Minibinder swaps against a GFO/IDH/MocA-like oxidoreductase

A phenylalanine on a target helix, met by side chains from two binder strands, was the landmark of this site on a GFO/IDH/MocA-like oxidoreductase domain-containing protein from Actinomycetota. All structures and binding effects described here were predicted by computer, and none was measured at the bench.

Target sequence: MNRAQGHAVFAYNNTDPQNIRNIAELGGGALMDIGCYPINVARMMFDAEPSDVHASIRRHPDFGTDVLTSAILDFDGRHATLTCSTQLEPDQRVHLLGTEGRLLVEIPFNIPPDQPTRILHTAGGTPPTAPRTEVIEVPAANQYRIQGELFSRAIRDGSPVPTPPDDALANMSVIERIFAIGDR

Starting minibinder, 71 residues: SRRRRIHYYQYYEDDDGIYYSGLFVYKDEDGNWVVEYEYKYKNEDGDTVYAYAEWELKDNKFSEPKQELRV

Predicted complex (target, then binder):
């Protein structure tokens, strides 16, 4: 776990100029709309803020929003990489790679509330041509009810919300660093 | 500088409507950061619940949140 590396992809295909996801003034673009999720996962997995950031950005020639953003987040020598796009075949995944095995999360971000999902664990120490892979099925869960009730309970009790607002700002800080580097 | 709004946004639709969870981070007209959480969901009793909280960061301090809860 301490030496895990992470790789994430989140993409969909939307070319509609009237869709808010393609309007920069409304927070559109790959990184703002969907790249925020891989960034948050990386910060959670390493329980840290990245010490360095590298990025490459391709912008839509007409909309000005980023259509393809790839980044490397460096956590003191451990890497999380991400690619997000608004104009590719839809895909999502998180792949955690360690010295003792690897985990693939097939649907990490848009989890359906009414279907089970899968995590594939491939054990270390087996040949790549004959891997030992265990499928971990995650039962369907209504994420909207679960998230909403945790939040509503915090309001009713006068207690802090489950995800504090300073964490949201920390995530935004990484996004801004990616834009600053990638626009060079 | 322009106001920006981040959508960390998941939604689900059934015959009764659209349900979502959202997180929005942006600067207001005065350049202060704003953080908003917004949820709309169906509870175990089948009621639609709306929950909301908003903070503003001024001088490195978050305000008391503006909150709303409707069943």
């Amino acid at each position: 776990m301490n030496r895990a590396q992470g790789h994430a992809v989140f993409a969909y295909n939307n070319t509609d100029p009237q869709n808010i996801r393609n309007i920069a003034e409304l927070g559109g673009g790959a990184l703002m709309d969907i790249g925020c999720y891989p960034i948050n996962v990386a910060r959670m997995m390493f329980d840290a803020e990245p010490s360095d950031v590298h990025a490459s950005i391709r912008r839509h020639p007409d909309f000005g929003t980023d259509v393809l953003t790839s980044a490397i987040l460096d956590f003191d020598g451990r890497h999380a990489t991400l690619t997000c796009s608004t104009q590719l075949e839809p895909d999502q995944r998180v792949h955690l790679l360690g010295t003792e095995g690897r985990l693939l999360v097939e649907i990490p971000f848009n989890i359906p509330p009414d279907q089970p999902t899968r995590i594939l664990h491939t054990a270390g120490g087996t040949p790549p041509t004959a891997p030992r892979t265990e499928v971990i099925e995650v039962p369907a869960a209504n994420q909207y009810r679960i998230q909403g009730e945790l939040f509503s309970r915090a309001i009713r009790d006068g207690s802090p919300v489950p995800t504090p607002p300073d964490d949201a700002l920390a995530n935004m800080s990484v996004i801004e660093r990616i834009f600053a580097i990638g626009d060079r | 500088s322009r106001r920006r709004r981040i959508h960390y946004y998941q939604y689900y639709e059934d015959d009764d409507g659209i349900y979502y969870s959202g997180l929005f981070v942006y600067k207001d007209e005065d350049g202060n950061w704003v953080v908003e959480y917004e949820y709309k969901y169906k509870n175990e009793d089948g009621d639609t619940v709306y929950a909301y909280a908003e903070w503003e960061l001024k001088d490195n301090k978050f305000s008391e949140p503006k909150q709303e809860l409707r069943v």

The binder laid a five-stranded sheet across the target's helices. Strand 1 ran past target C36, Y37 and Y144, while the other strands covered the surfaces around F151 and P165. Each mutant was made from the incumbent, the best design so far, and compared with it. Swaps always name binder residues.

Y8F+F62T changed a strand 1 tyrosine that lay against target C36 and Y37 and hydrogen-bonded to N171, and a loop phenylalanine resting on target P165, D166 and L169. The pair was predicted to boost binding and became the incumbent. F8 kept the ring contacts and added target N40, suggesting that the hydroxyl was dispensable. T62 only grazed target D166, while binder L57 now met L169. Neither swap could be credited alone.

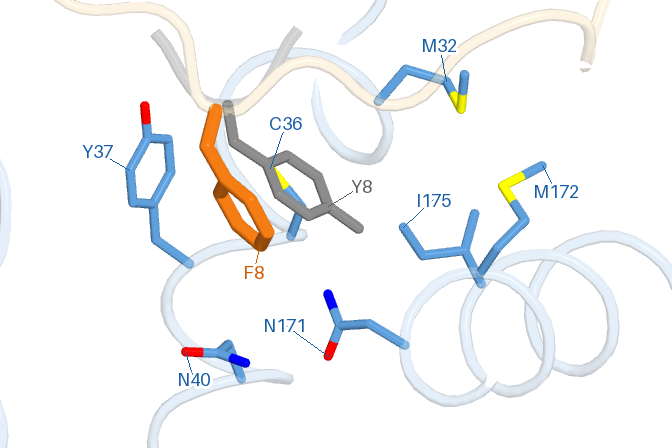
Y8F near target C36, Y37, N40 and N171, with the old side chain gray, the new one orange and target residues blue. In every panel, a dashed line is a polar contact in that particular model; some don't hold up in repeat predictions, and the text doesn't count them.

In Y41R+A53I, the outgoing strand 3 tyrosine had lain along target Y144, R145, G148 and E149, hydrogen-bonding to E149, S152 and the G148 backbone. The strand 4 alanine had touched target F151. This mutant was predicted to diminish binding sharply. It could not be placed reliably on the target, so its contacts were unknown. Loss of the tyrosine's network or crowding of F151 by isoleucine could have been responsible.

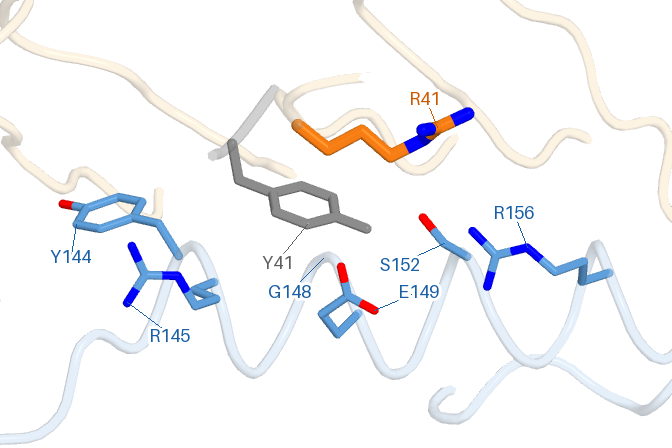
Y41R laid onto the earlier design's pose, beside target R145, G148, E149 and S152.

Y37E+Y41N replaced the same tyrosine along with binder Y37, also on strand 3, which touched target F151 and T163 and bonded to the backbone of T163 and P164. Predicted binding diminished. E37 still met F151, but N41 hardly reached target R145, and binder Q10, Y11 and S21 lost hydrogen bonds. The smaller polar side chains probably could not cover the surface that the rings had.

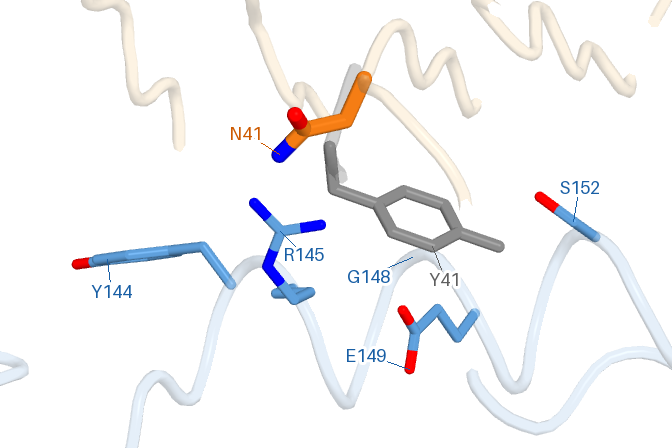
Y41N with target Y144, R145, G148, E149 and S152.

Y37M changed only the binder tyrosine beside target F151 and T163. It was predicted to boost binding and was carried forward. Methionine gave up the backbone hydrogen bonds and settled against target F151 and V161, so a flexible, nonpolar chain seemed to suit this hydrophobic patch. Elsewhere, binder T62 gained a hydrogen bond to target D166.

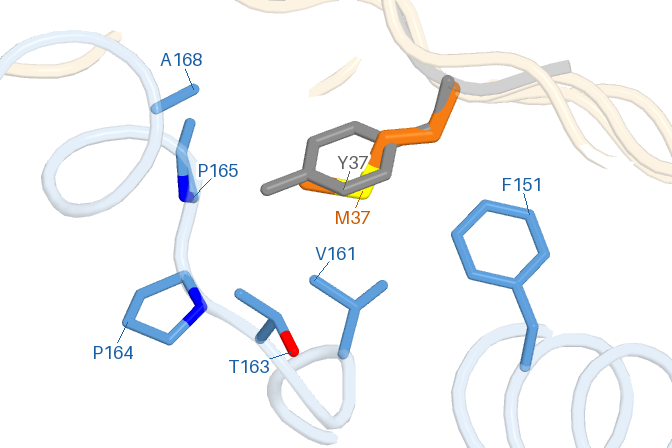
Y37M among target F151, V161, T163 and P165.

Y39H+Q67A altered a strand 3 tyrosine lying over target Q147, G148 and F151, and a strand 5 glutamine against target I155. A boost in binding was predicted, making this the incumbent. Both smaller residues kept those partners. Binder Y12 gained a hydrogen bond to target D114 and binder Y19 reached Y144, although Y11 and S21 on the binder lost hydrogen bonds. Trimming bulk may have let the sheet settle differently.

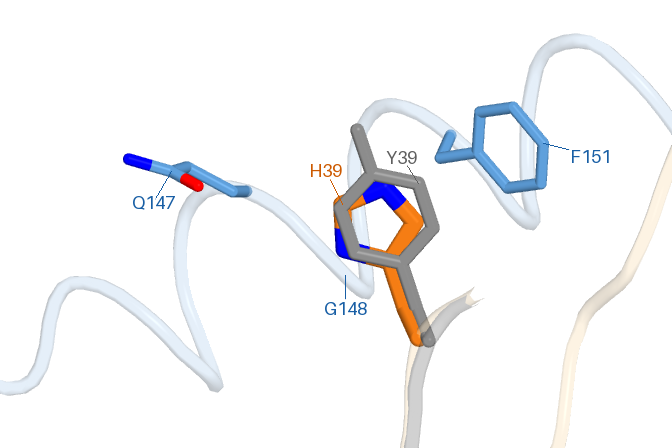
Y39H beside target Q147, G148 and F151.

A67L enlarged the alanine that now faced target I155. The swap was predicted to diminish binding. Leucine still touched I155, but binder M37 lost target V161 and binder L57 lost D166. The extra bulk possibly displaced nearby parts of the sheet, a reading consistent with the earlier move from glutamine to alanine.

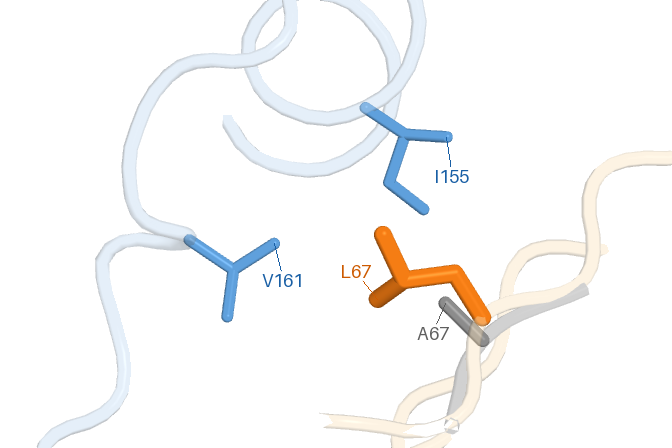
A67L next to target I155 and V161.

R3F+L69P involved lightly engaged residues: a loop arginine brushing target E25 and a strand 5 leucine brushing S152 and R156. Together the swaps diminished predicted binding. F3 found no lasting partner, and P69 met target I155 while binder A67 lost it. Proline lacks a backbone NH and fits strands poorly, so it may have distorted this edge.

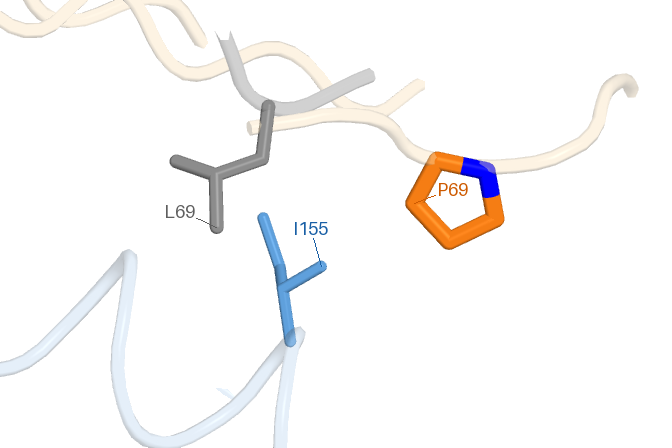
L69P near target I155, with the old binder laid onto the new pose.

V35L lengthened a strand 3 valine seated on target P165 and A168. Though chemically modest, it was predicted to diminish binding greatly. Leucine kept P165 but lost A168, and binder L57 and T62 both let go of target D166. The space apparently suited a short, beta-branched side chain, with a longer one disturbing its neighbors.

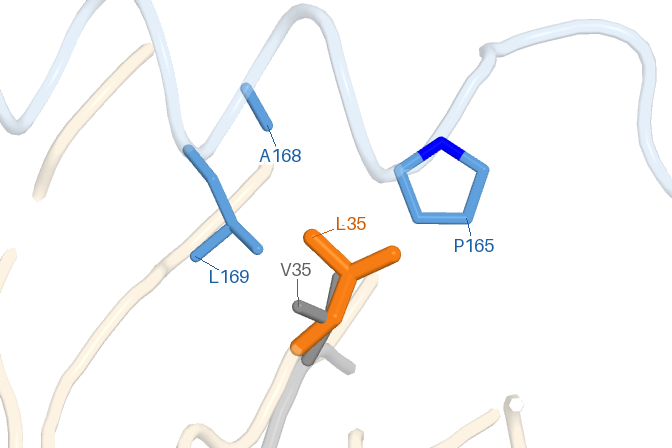
V35L against target P165, A168 and L169.

I6P+H7L+L57Y replaced a loop isoleucine grazing target M32, a strand 1 histidine that touched target M172 and bonded to N171, and a strand 4 leucine on target P165, D166 and L169. The prediction was a boost in binding, and all three swaps were kept. P6 stayed peripheral and L7 shifted to target A168. Y57 retained P165 and L169 while hydrogen-bonding to the side chain and backbone of D166, which binder T62 no longer bonded. That blend of ring and hydroxyl plausibly helped, but it was never tested alone.

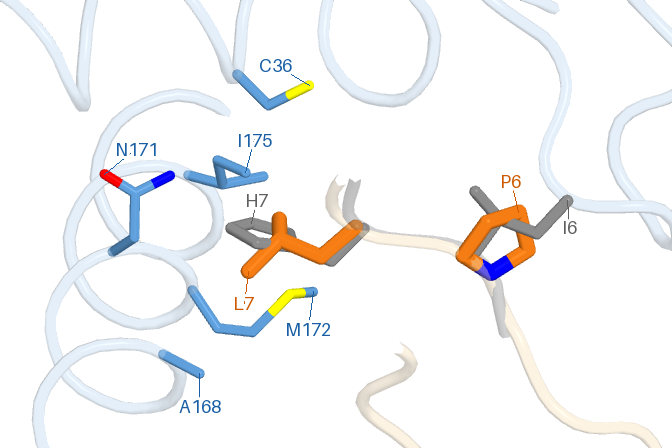
H7L and I6P near target A168, N171 and M172.

F8Y+L69D restored the hydroxyl to the ring touching target C36, Y37 and N40, and put a charge where leucine now rested on target S152 and R156. The mutant was predicted to diminish binding. Y8 hydrogen-bonded to target N40 and N171, and D69 formed a salt bridge with R156, but binder Y12, W33 and Y41 lost interactions. The new polar pairings may not have repaid the cost of shedding water.

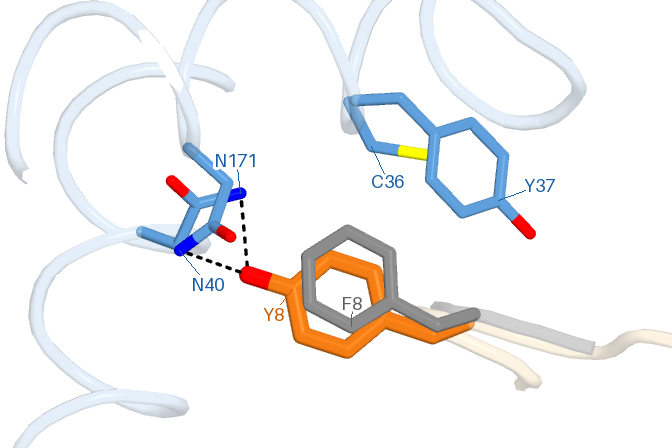
F8Y with target C36, Y37, N40 and N171.

K42Q+A51S changed a strand 3 lysine just within reach of target R145 and a strand 4 alanine on target F151. Predicted binding was essentially unchanged, and the incumbent stayed. Q42 made a backbone hydrogen bond to R145, and S51 kept F151 while bonding to target S152. Hydrogen bonds lost by binder Y11 and Y12 perhaps offset these gains.

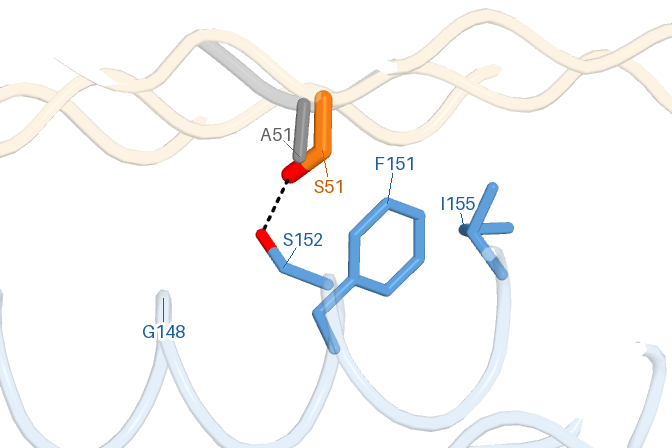
A51S beside target F151 and S152.

L7K+Y9I fell on strand 1, where the leucine touched target A168 and the tyrosine made a backbone hydrogen bond to target Y37. These swaps were predicted to diminish binding. K7 lay against target M172, I9 had no stable contact, and binder F8 lost target Y37 and N40. The strand seemed to have loosened, whether from a charge near nonpolar surface or from removal of the ring.

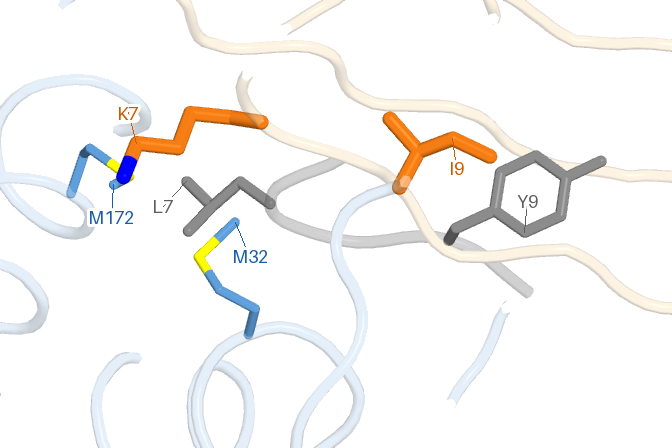
L7K and Y9I with target M32 and M172, the old binder laid onto the new pose.

W33Y+A51V exchanged the strand 3 tryptophan spanning target L169, M172 and E176, and again the alanine on F151. The prediction left binding about level, so neither swap was adopted. Y33 kept L169 and hydrogen-bonded to E176 but lost M172, while V51 added target I155. Reduced coverage in one place may have balanced added coverage in the other.

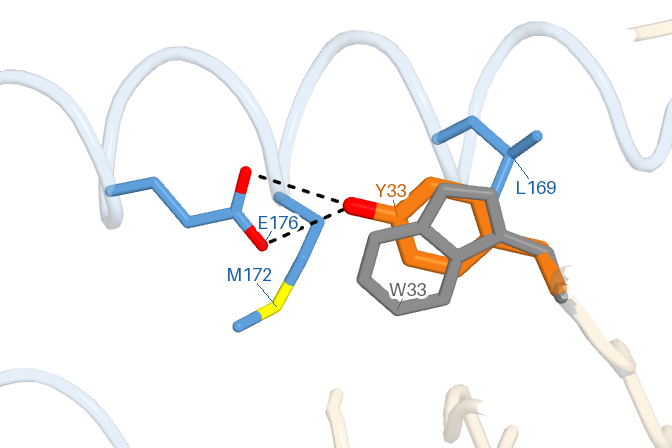
W33Y over target L169, M172 and E176.

R5I+Q10M+W33F changed that tryptophan, a loop arginine skimming target G27 and M32, and a strand 1 glutamine that touched target Y144 and bonded to Q147. Predicted binding diminished steeply. I5 met M32 and M10 met target Q143 and Y144, but the Q147 bond vanished, F33 held only L169, and binder F8 lost target C36 and N40. Phenylalanine offered neither tryptophan's breadth nor tyrosine's hydroxyl, though the other swaps could have mattered as much.

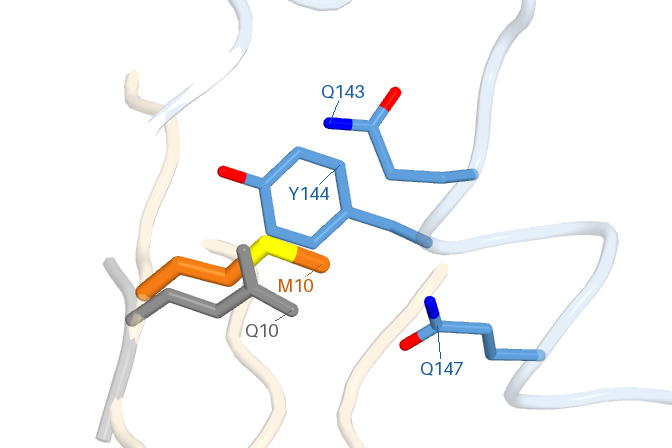
Q10M beside target Q143, Y144 and Q147.

K42W+Y52D replaced the lysine near target R145 and a strand 4 tyrosine at the fringe of target F151 and I155. It was predicted to diminish binding severely. Both new residues remained marginal and binder M37 traded target V161 for T163, so the contacts did not explain so large a loss. Aspartate is a poor strand former and might have weakened the sheet itself.

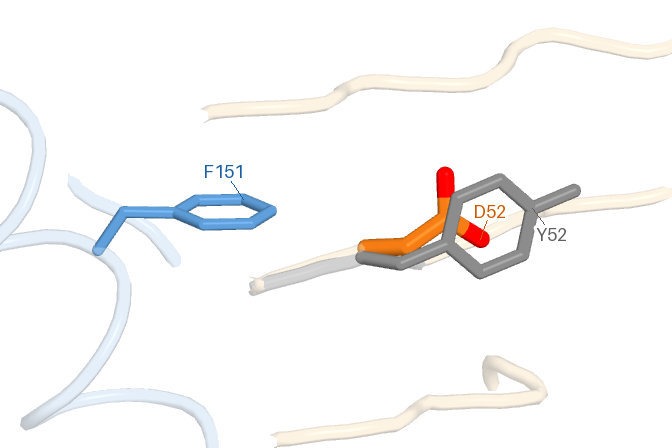
Y52D near target F151.

The best design overall was the incumbent that arose from I6P+H7L+L57Y, which also carried Y8F+F62T, Y37M and Y39H+Q67A. Together these swaps were predicted to boost binding greatly over the start, with a confidently modelled interface.

Final sequence: SRRRRPLFYQYYEDDDGIYYSGLFVYKDEDGNWVVEMEHKYKNEDGDTVYAYAEWEYKDNKTSEPKAELRV

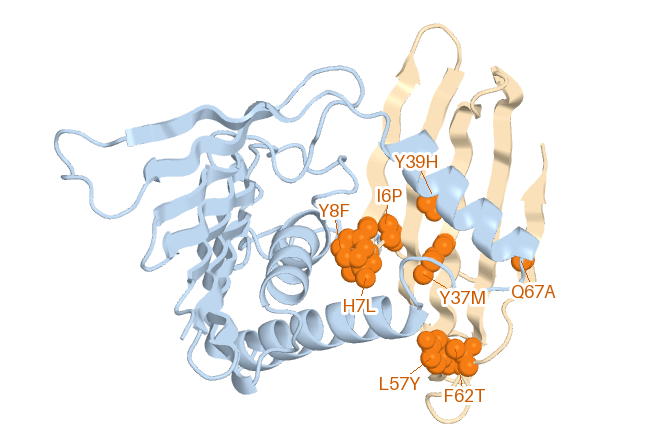
The whole final complex, with the target pale blue, the binder pale orange and side chains that differ from the start as orange spheres.

The predictions favored a sheet that fitted closely around target F151, V161 and I155, with flexible, nonpolar M37, compact H39 and small residues at binder positions 51, 53 and 67. Position 51 appeared to tolerate serine or valine. Over target P165 and L169 they favored short V35, flanked by broad aromatics at binder positions 33 and 57. Binder F8 supplied a plain ring for target C36 and Y37, while binder Q10, Y12 and Y19 gathered around target Y144. Tyrosine looked most useful where ring and hydrogen bonds worked together, as with binder Y41 near target G148 and binder Y57 at D166.

The predictions disfavored leucine at binder positions 35 and 67, each tested alone. Less certainly, because the swaps came in combinations, they disfavored replacing binder Y41, disturbing positions 7 to 10, and putting proline or aspartate into the strands. Added hydrogen bonds or a salt bridge did not ensure better predicted binding when contacts elsewhere slipped.